Q: The target is a DUF4440 domain-containing protein from Micromonosporaceae.

Target sequence: MEIDRAEVVAEVTAAFAGYEQALVDGDADRICGYFWQSDRTVRFGLADHQYGWDEQRTWRAAQPALPPGRRLVDPVVTTFGPDLAVVTTRFGYPGAAATGRQTQTWVRLPVGWRIVTAHVSEPAGTPT

Starting binder: MKVLSGFTLEEHLEILKKSLKERGFTDEEIEKYEEIVREFAKEDGVILQVFVNEKGRPTIFVLKTKNNMFFIILP

Predicted starting complex, target first:
């Protein structure tokens, strides 16, 4: 298995950037389009969770737009062969430290790269 | 989406500041973003990129260095 083949890293990076743009644009249909359209897709948010794509689409359609100026710090794309990737990053918004964490598992499906699992977290308590 | 590169730090910052101003950021907020970008740019291996959407609007500002990567994403 080839790890971090440059061509594969570039493909996943482009897909991830597209997803992040959709998220910042508040485009629920485009956001959900980056997820695997299956009842097996899971997303854990900061204060919410969705089991299956339909649950996520319903939840996402009800959400307000994100604050403008989303920042990502030290995103990491790691690929395992041509069809599997993990993307991690910290994130934040203006006026606050970038304390958010997100992890995404991406798979190359016949329809293209899709997020099959996503997890968002934030540290508890006062930063040290 | 189109990726532009080859900017100097000052050129990159000018595009970023203009883009932030167009989205209603205050002068104080823009100054803080500039300070962060300048601090990251002190590391070796600086690569600066701007992602432009189909309408020609800059939306993603990328600073990559030897050890770090920093994105600002605007609508």
């Amino acid at each position: 298995m080839e790890i971090d083949r440059a061509e594969v890293v570039a493909e996943v990076t482009a897909a991830f950037a597209g997803y992040e743009q959709a998220l910042v644009d508040g485009d629920a249909d485009r956001i959900c389009g980056y997820f695997w359209q299956s009842d097996r897709t899971v997303r854990f948010g900061l204060a919410d969770h969705q089991y299956g794509w339909d649950e996520q689409r319903t939840w996402r359609a009800a959400q307000p737009a994100l604050p403008p100026g989303r920042r990502l710090v030290d995103p990491v794309v790691t690929t395992f062969g041509p069809d599997l990737a993990v993307v991690t990053t910290r994130f934040g918004y203006p006026g606050a430290a970038a304390t958010g964490r997100q992890t995404q598992t991406w798979v190359r499906l016949p329809v293209g790269w899709r997020i099959v699992t996503a997890h968002v977290s934030e540290p508890a308590g006062t930063p040290t | 989406m189109k990726v532009l590169s080859g900017f100097t730090l000052e050129e990159h910052l000018e595009i970023l500041k203009k883009s932030l101003k167009e989205r209603g950021f205050t002068d104080e907020e823009i100054e803080k973003y500039e300070e962060i970008v300048r601090e990251f740019a002190k590391e070796d291996g600086v690569i600066l990129q701007v992602f432009v959407n189909e309408k020609g609007r800059p939306t993603i500002f990328v600073l990559k260095t030897k050890n770090n990567m920093f994105f600002i994403i605007l609508p």

A: All structures and binding changes here are computed predictions, not measurements.

Q: What does I to E at position 60 of the binder do?

A: Predicted affinity is far lower than at the start. In strand 3, I60 rests against target A17, whereas the variant has no reliable docked position. Putting a charge against that small nonpolar side chain is probably costly.

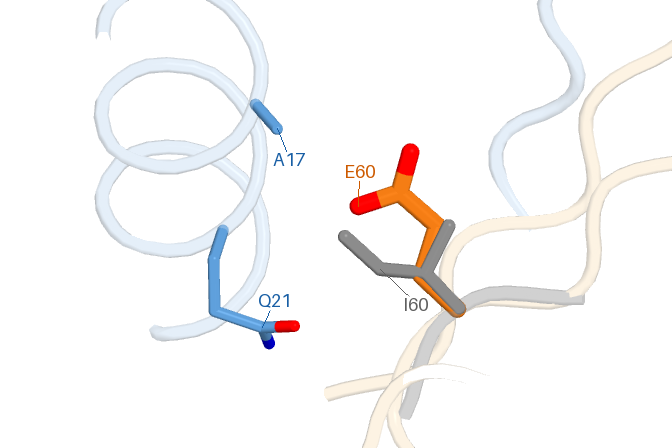
I to E at position 60, overlaid on the earlier pose, with the old side chain gray, the new orange, and target A17 and Q21 blue. Throughout, dashed lines are the polar contacts of just the one model drawn; only those that persist from model to model count as bonds in the text.

Q: And M to E at position 69?

A: The modelled interface deteriorates sharply. M69, in strand 4, hydrogen-bonds through its backbone to target D74 and touches target P75. With glutamate, the binder cannot be placed confidently, perhaps because D74 repels it.

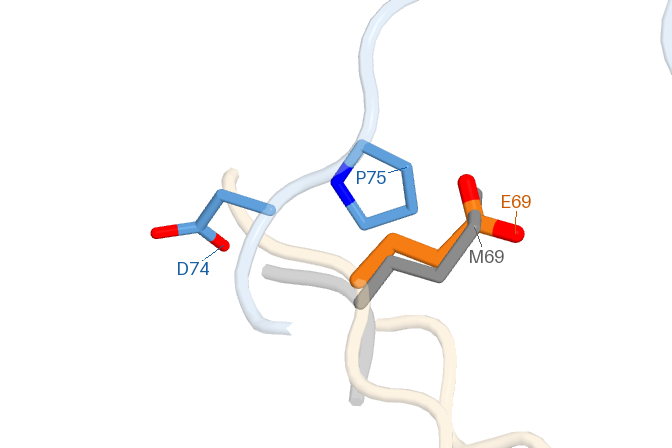
M to E at position 69, with target D74 and P75.

Q: What about M to F at position 69?

A: This too is predicted to bind far worse, with no dependable pose. Phenylalanine is nonpolar but rigid, so the two results together suggest that methionine suits target P75 by being both nonpolar and flexible.

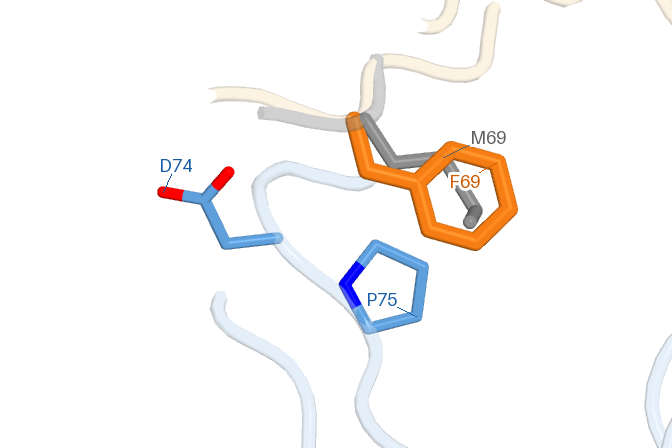
M to F at position 69, with target D74 and P75.

Q: How does T to Q at position 59 fare?

A: Predicted affinity falls steeply. T59, in strand 3, lies against target Q21 and hydrogen-bonds to it. Glutamine may be too long for that spacing, though the variant's placement is too uncertain to tell.

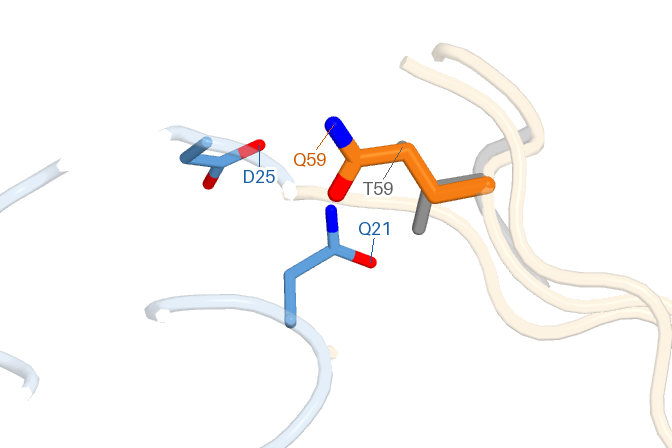
T to Q at position 59, overlaid on the earlier pose, with target Q21 and D25.

Q: What comes of N to H at position 67?

A: Predicted binding is about the same. Either loop residue only grazes target D74, so the starting design remains the running best.

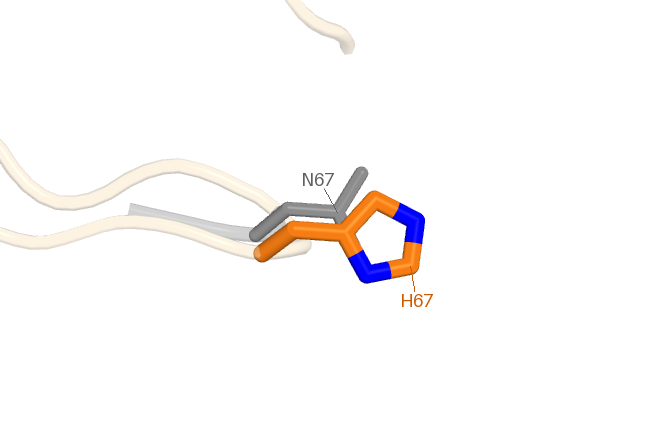
N to H at position 67, with no target residue near enough to draw.

Q: And I to E at position 73?

A: The variant is predicted to bind much worse. I73, in strand 4, nestles against target E20, V24 and L72 and pairs its backbone with target R70. Glutamate yields no trustworthy pose, plausibly because it removes nonpolar packing and brings a negative charge near E20.

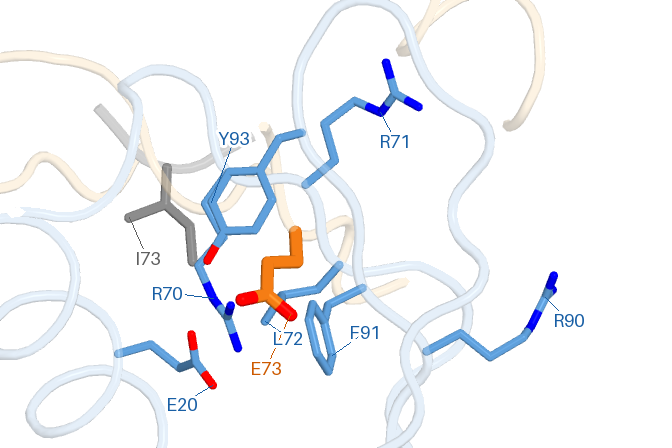
I to E at position 73, overlaid on the earlier pose, with target residues including E20, R70 and L72.

Q: What happens with N to R at position 68?

A: The modelled interface improves, making this the running best. The loop asparagine's hydrogen bond to target D74 gives way to a salt bridge, with packing retained. That attraction apparently outweighs the like charge of nearby target R90.

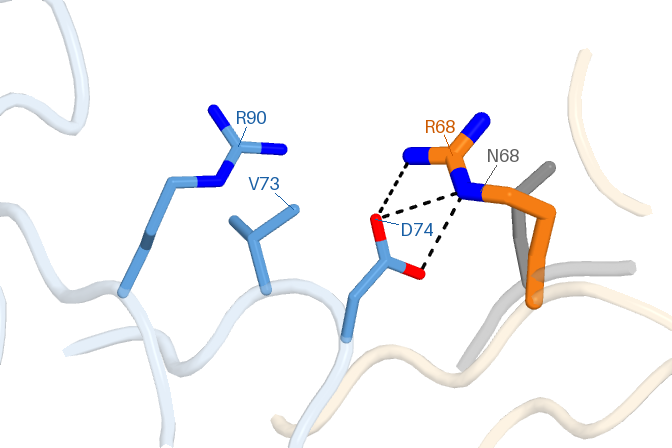
N to R at position 68, with target V73, D74 and R90.

Q: On that background, what about F to L at position 70?

A: Predicted affinity is higher, and the mutation is kept. In strand 4, F70 contacts target R71 and V73, while leucine retains only R71. However, binder Y33, I36 and F40 gain packing against target G69, R71 and V73, respectively. The smaller side chain may let them settle closer.

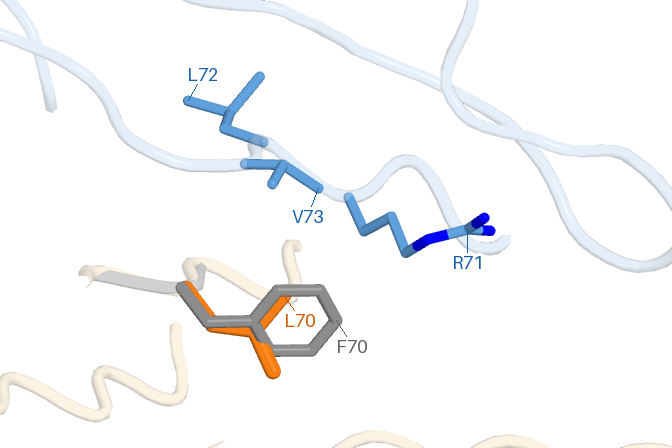
F to L at position 70, with target R71, L72 and V73.

Q: And F to Y at position 51?

A: This variant is predicted to bind better and becomes the running best. Beforehand, F51 in strand 2 only brushes target A17; tyrosine sits firmly against it. The closer fit may explain the gain, since no hydrogen bond from the hydroxyl to the target appears.

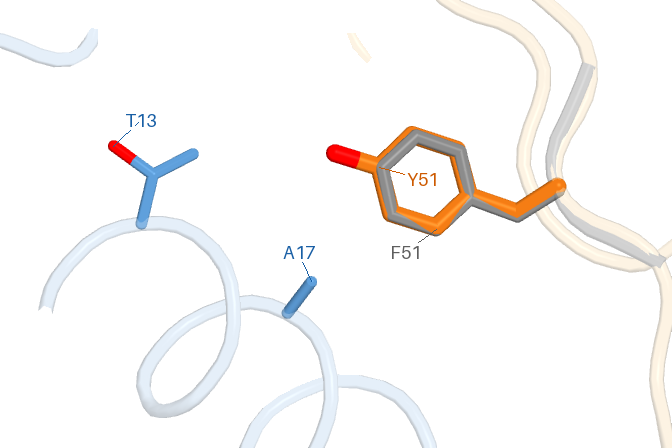
F to Y at position 51, with target T13 and A17.

Q: What does K to E at position 32 do?

A: It improves the modelled interface and is carried forward. K32, in helix 2, has no consistent target contact, but glutamate meets target P94 and hydrogen-bonds to the backbone of target G95. Binder E29 also reaches P94, and binder Y33 gains a hydrogen bond to target R71, suggesting a better seated helix.

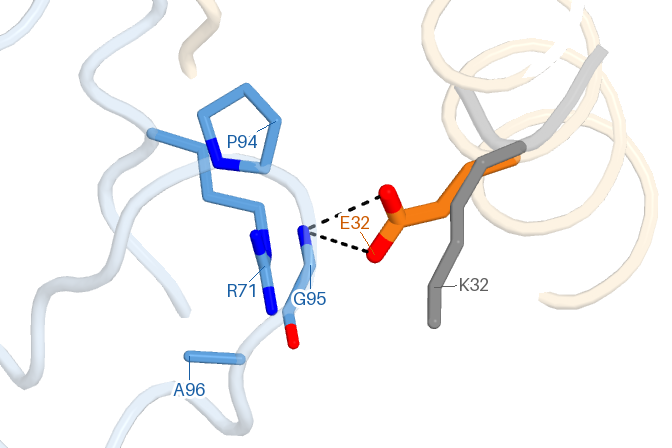
K to E at position 32, with target R71, P94, G95 and A96.

Q: How about Y to F at position 33?

A: Predicted affinity hardly moves, so tyrosine stays. This helix 2 position keeps its packing on target G69 and P94 but loses the G69 hydrogen bond and its contacts with target R71. Binder E29 also leaves P94. The contacts do not explain why these losses cost so little.

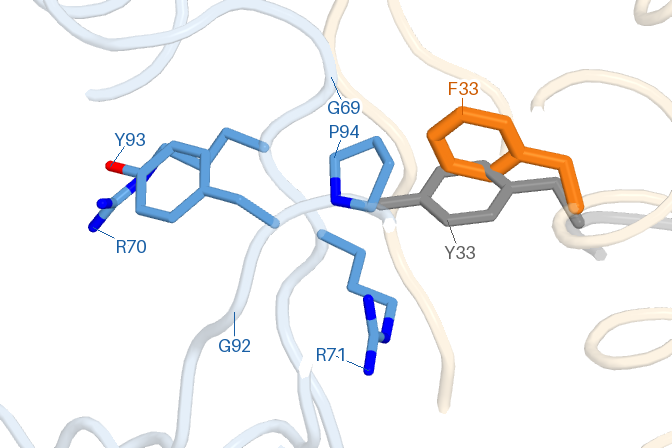
Y to F at position 33, with target residues including G69, R71 and P94.

Q: And I to Q at position 60?

A: The variant is predicted to bind about as well as the running best, which keeps isoleucine. Packing on target A17 is exchanged for hydrogen bonds to its backbone and to target Q21. This suggests glutamate's earlier problem is charge more than polarity, although the backgrounds differ.

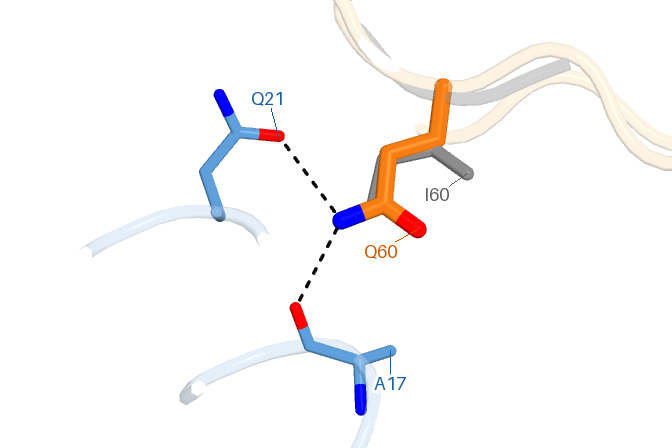
I to Q at position 60, with target A17 and Q21.

Q: What follows from I to W at position 73?

A: The modelled interface deteriorates greatly. Tryptophan preserves the backbone bond to target R70 and contacts with target E20, Q21 and V24, but loses target L72. Binder M1, Y33 and Y51 lose packing on target Q21, G69 and A17, respectively, although binder P75 gains target P68. The bulky ring probably shifts the binder out of its fit.

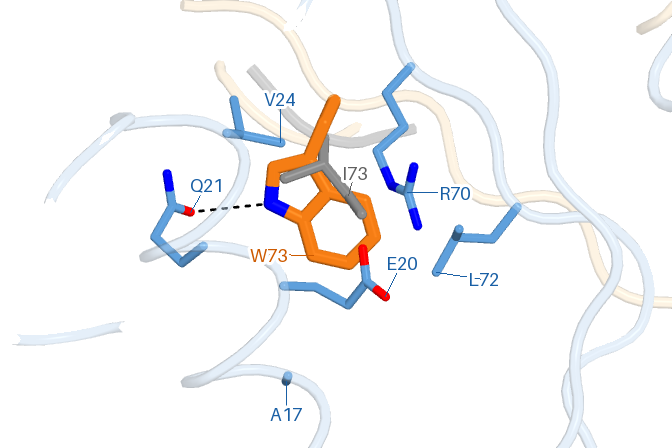
I to W at position 73, with target residues including E20, Q21, V24 and L72.

Q: What about Y to W at position 51?

A: There is little change in predicted binding, and tyrosine is retained. Either ring leans on target A17, though with tryptophan binder I60 loses that contact and binder M1 leaves target Q21. This site seems to have room for a larger ring.

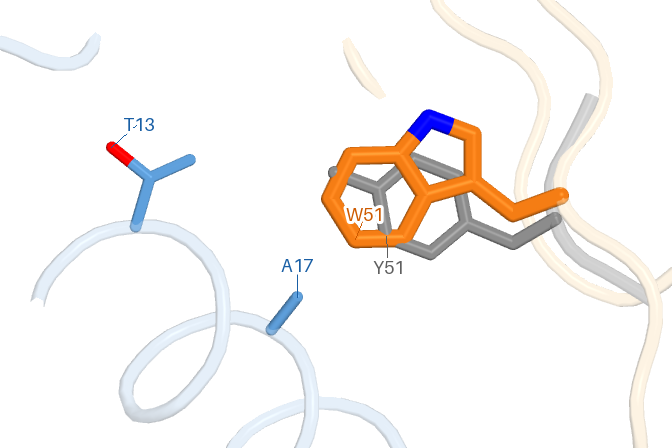
Y to W at position 51, with target T13 and A17.

Q: And T to S at position 59?

A: Predicted affinity is similar, leaving the running best unchanged. Serine gives up packing against target Q21 but keeps the hydrogen bond. Taken with the glutamine variant, this points to a preference for a short side chain bearing a hydroxyl.

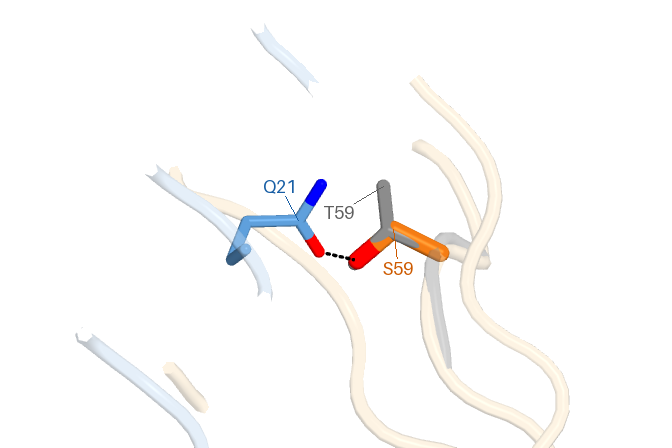
T to S at position 59, with target Q21.

Q: How does R to E at position 68 fare?

A: It is predicted to bind far worse. The salt bridge disappears, glutamate scarcely reaches target D74, and binder Y33 loses its hydrogen bond to target R71. Arginine, asparagine and glutamate together suggest that D74's negative charge sets the preference here.

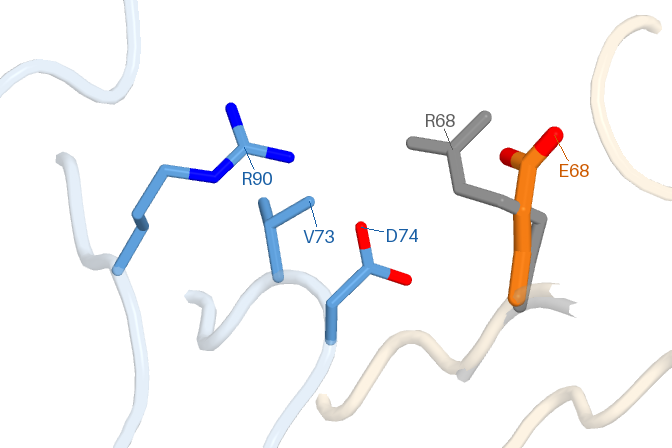
R to E at position 68, with target V73, D74 and R90.

Q: And P to N at position 75?

A: Predicted binding holds roughly level, so proline stays. The binder's terminal proline rests on target V24, while asparagine only skims target Q21, V24 and D25. That packing appears dispensable.

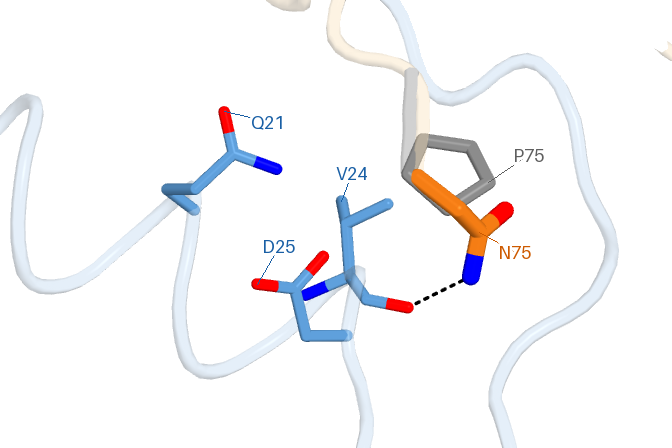
P to N at position 75, with target Q21, V24 and D25.

Q: Which design is best overall?

A: It combines N to R at position 68, F to L at position 70, F to Y at position 51 and K to E at position 32. It is predicted to bind far better than the start, with a confidently modelled interface.

Its sequence: MKVLSGFTLEEHLEILKKSLKERGFTDEEIEEYEEIVREFAKEDGVILQVYVNEKGRPTIFVLKTKNRMLFIILP

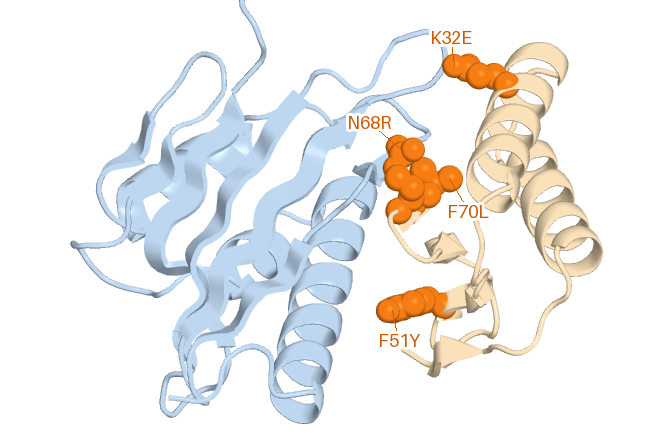
The final complex, with the target pale blue, the binder pale orange and the mutated side chains as orange spheres.

Q: What does this target want from a binder?

A: The predictions favor a strand whose backbone at positions 69, 71 and 73 pairs with target D74, L72 and R70. Along it, they prefer flexible methionine at 69, leucine over phenylalanine at 70 and compact, nonpolar isoleucine at 73, preceded by a positive residue at 68 facing target D74.

Near target A17 and Q21, they favor tyrosine or tryptophan at binder position 51, threonine or serine at 59, and uncharged isoleucine or glutamine at 60. In binder helix 2, glutamate at 32 and an aromatic ring at 33 suit the target loop around P94.

The binder residues predicted to be worth avoiding are glutamate at 60, 68, 69 or 73, phenylalanine at 69, tryptophan at 73 and glutamine at 59.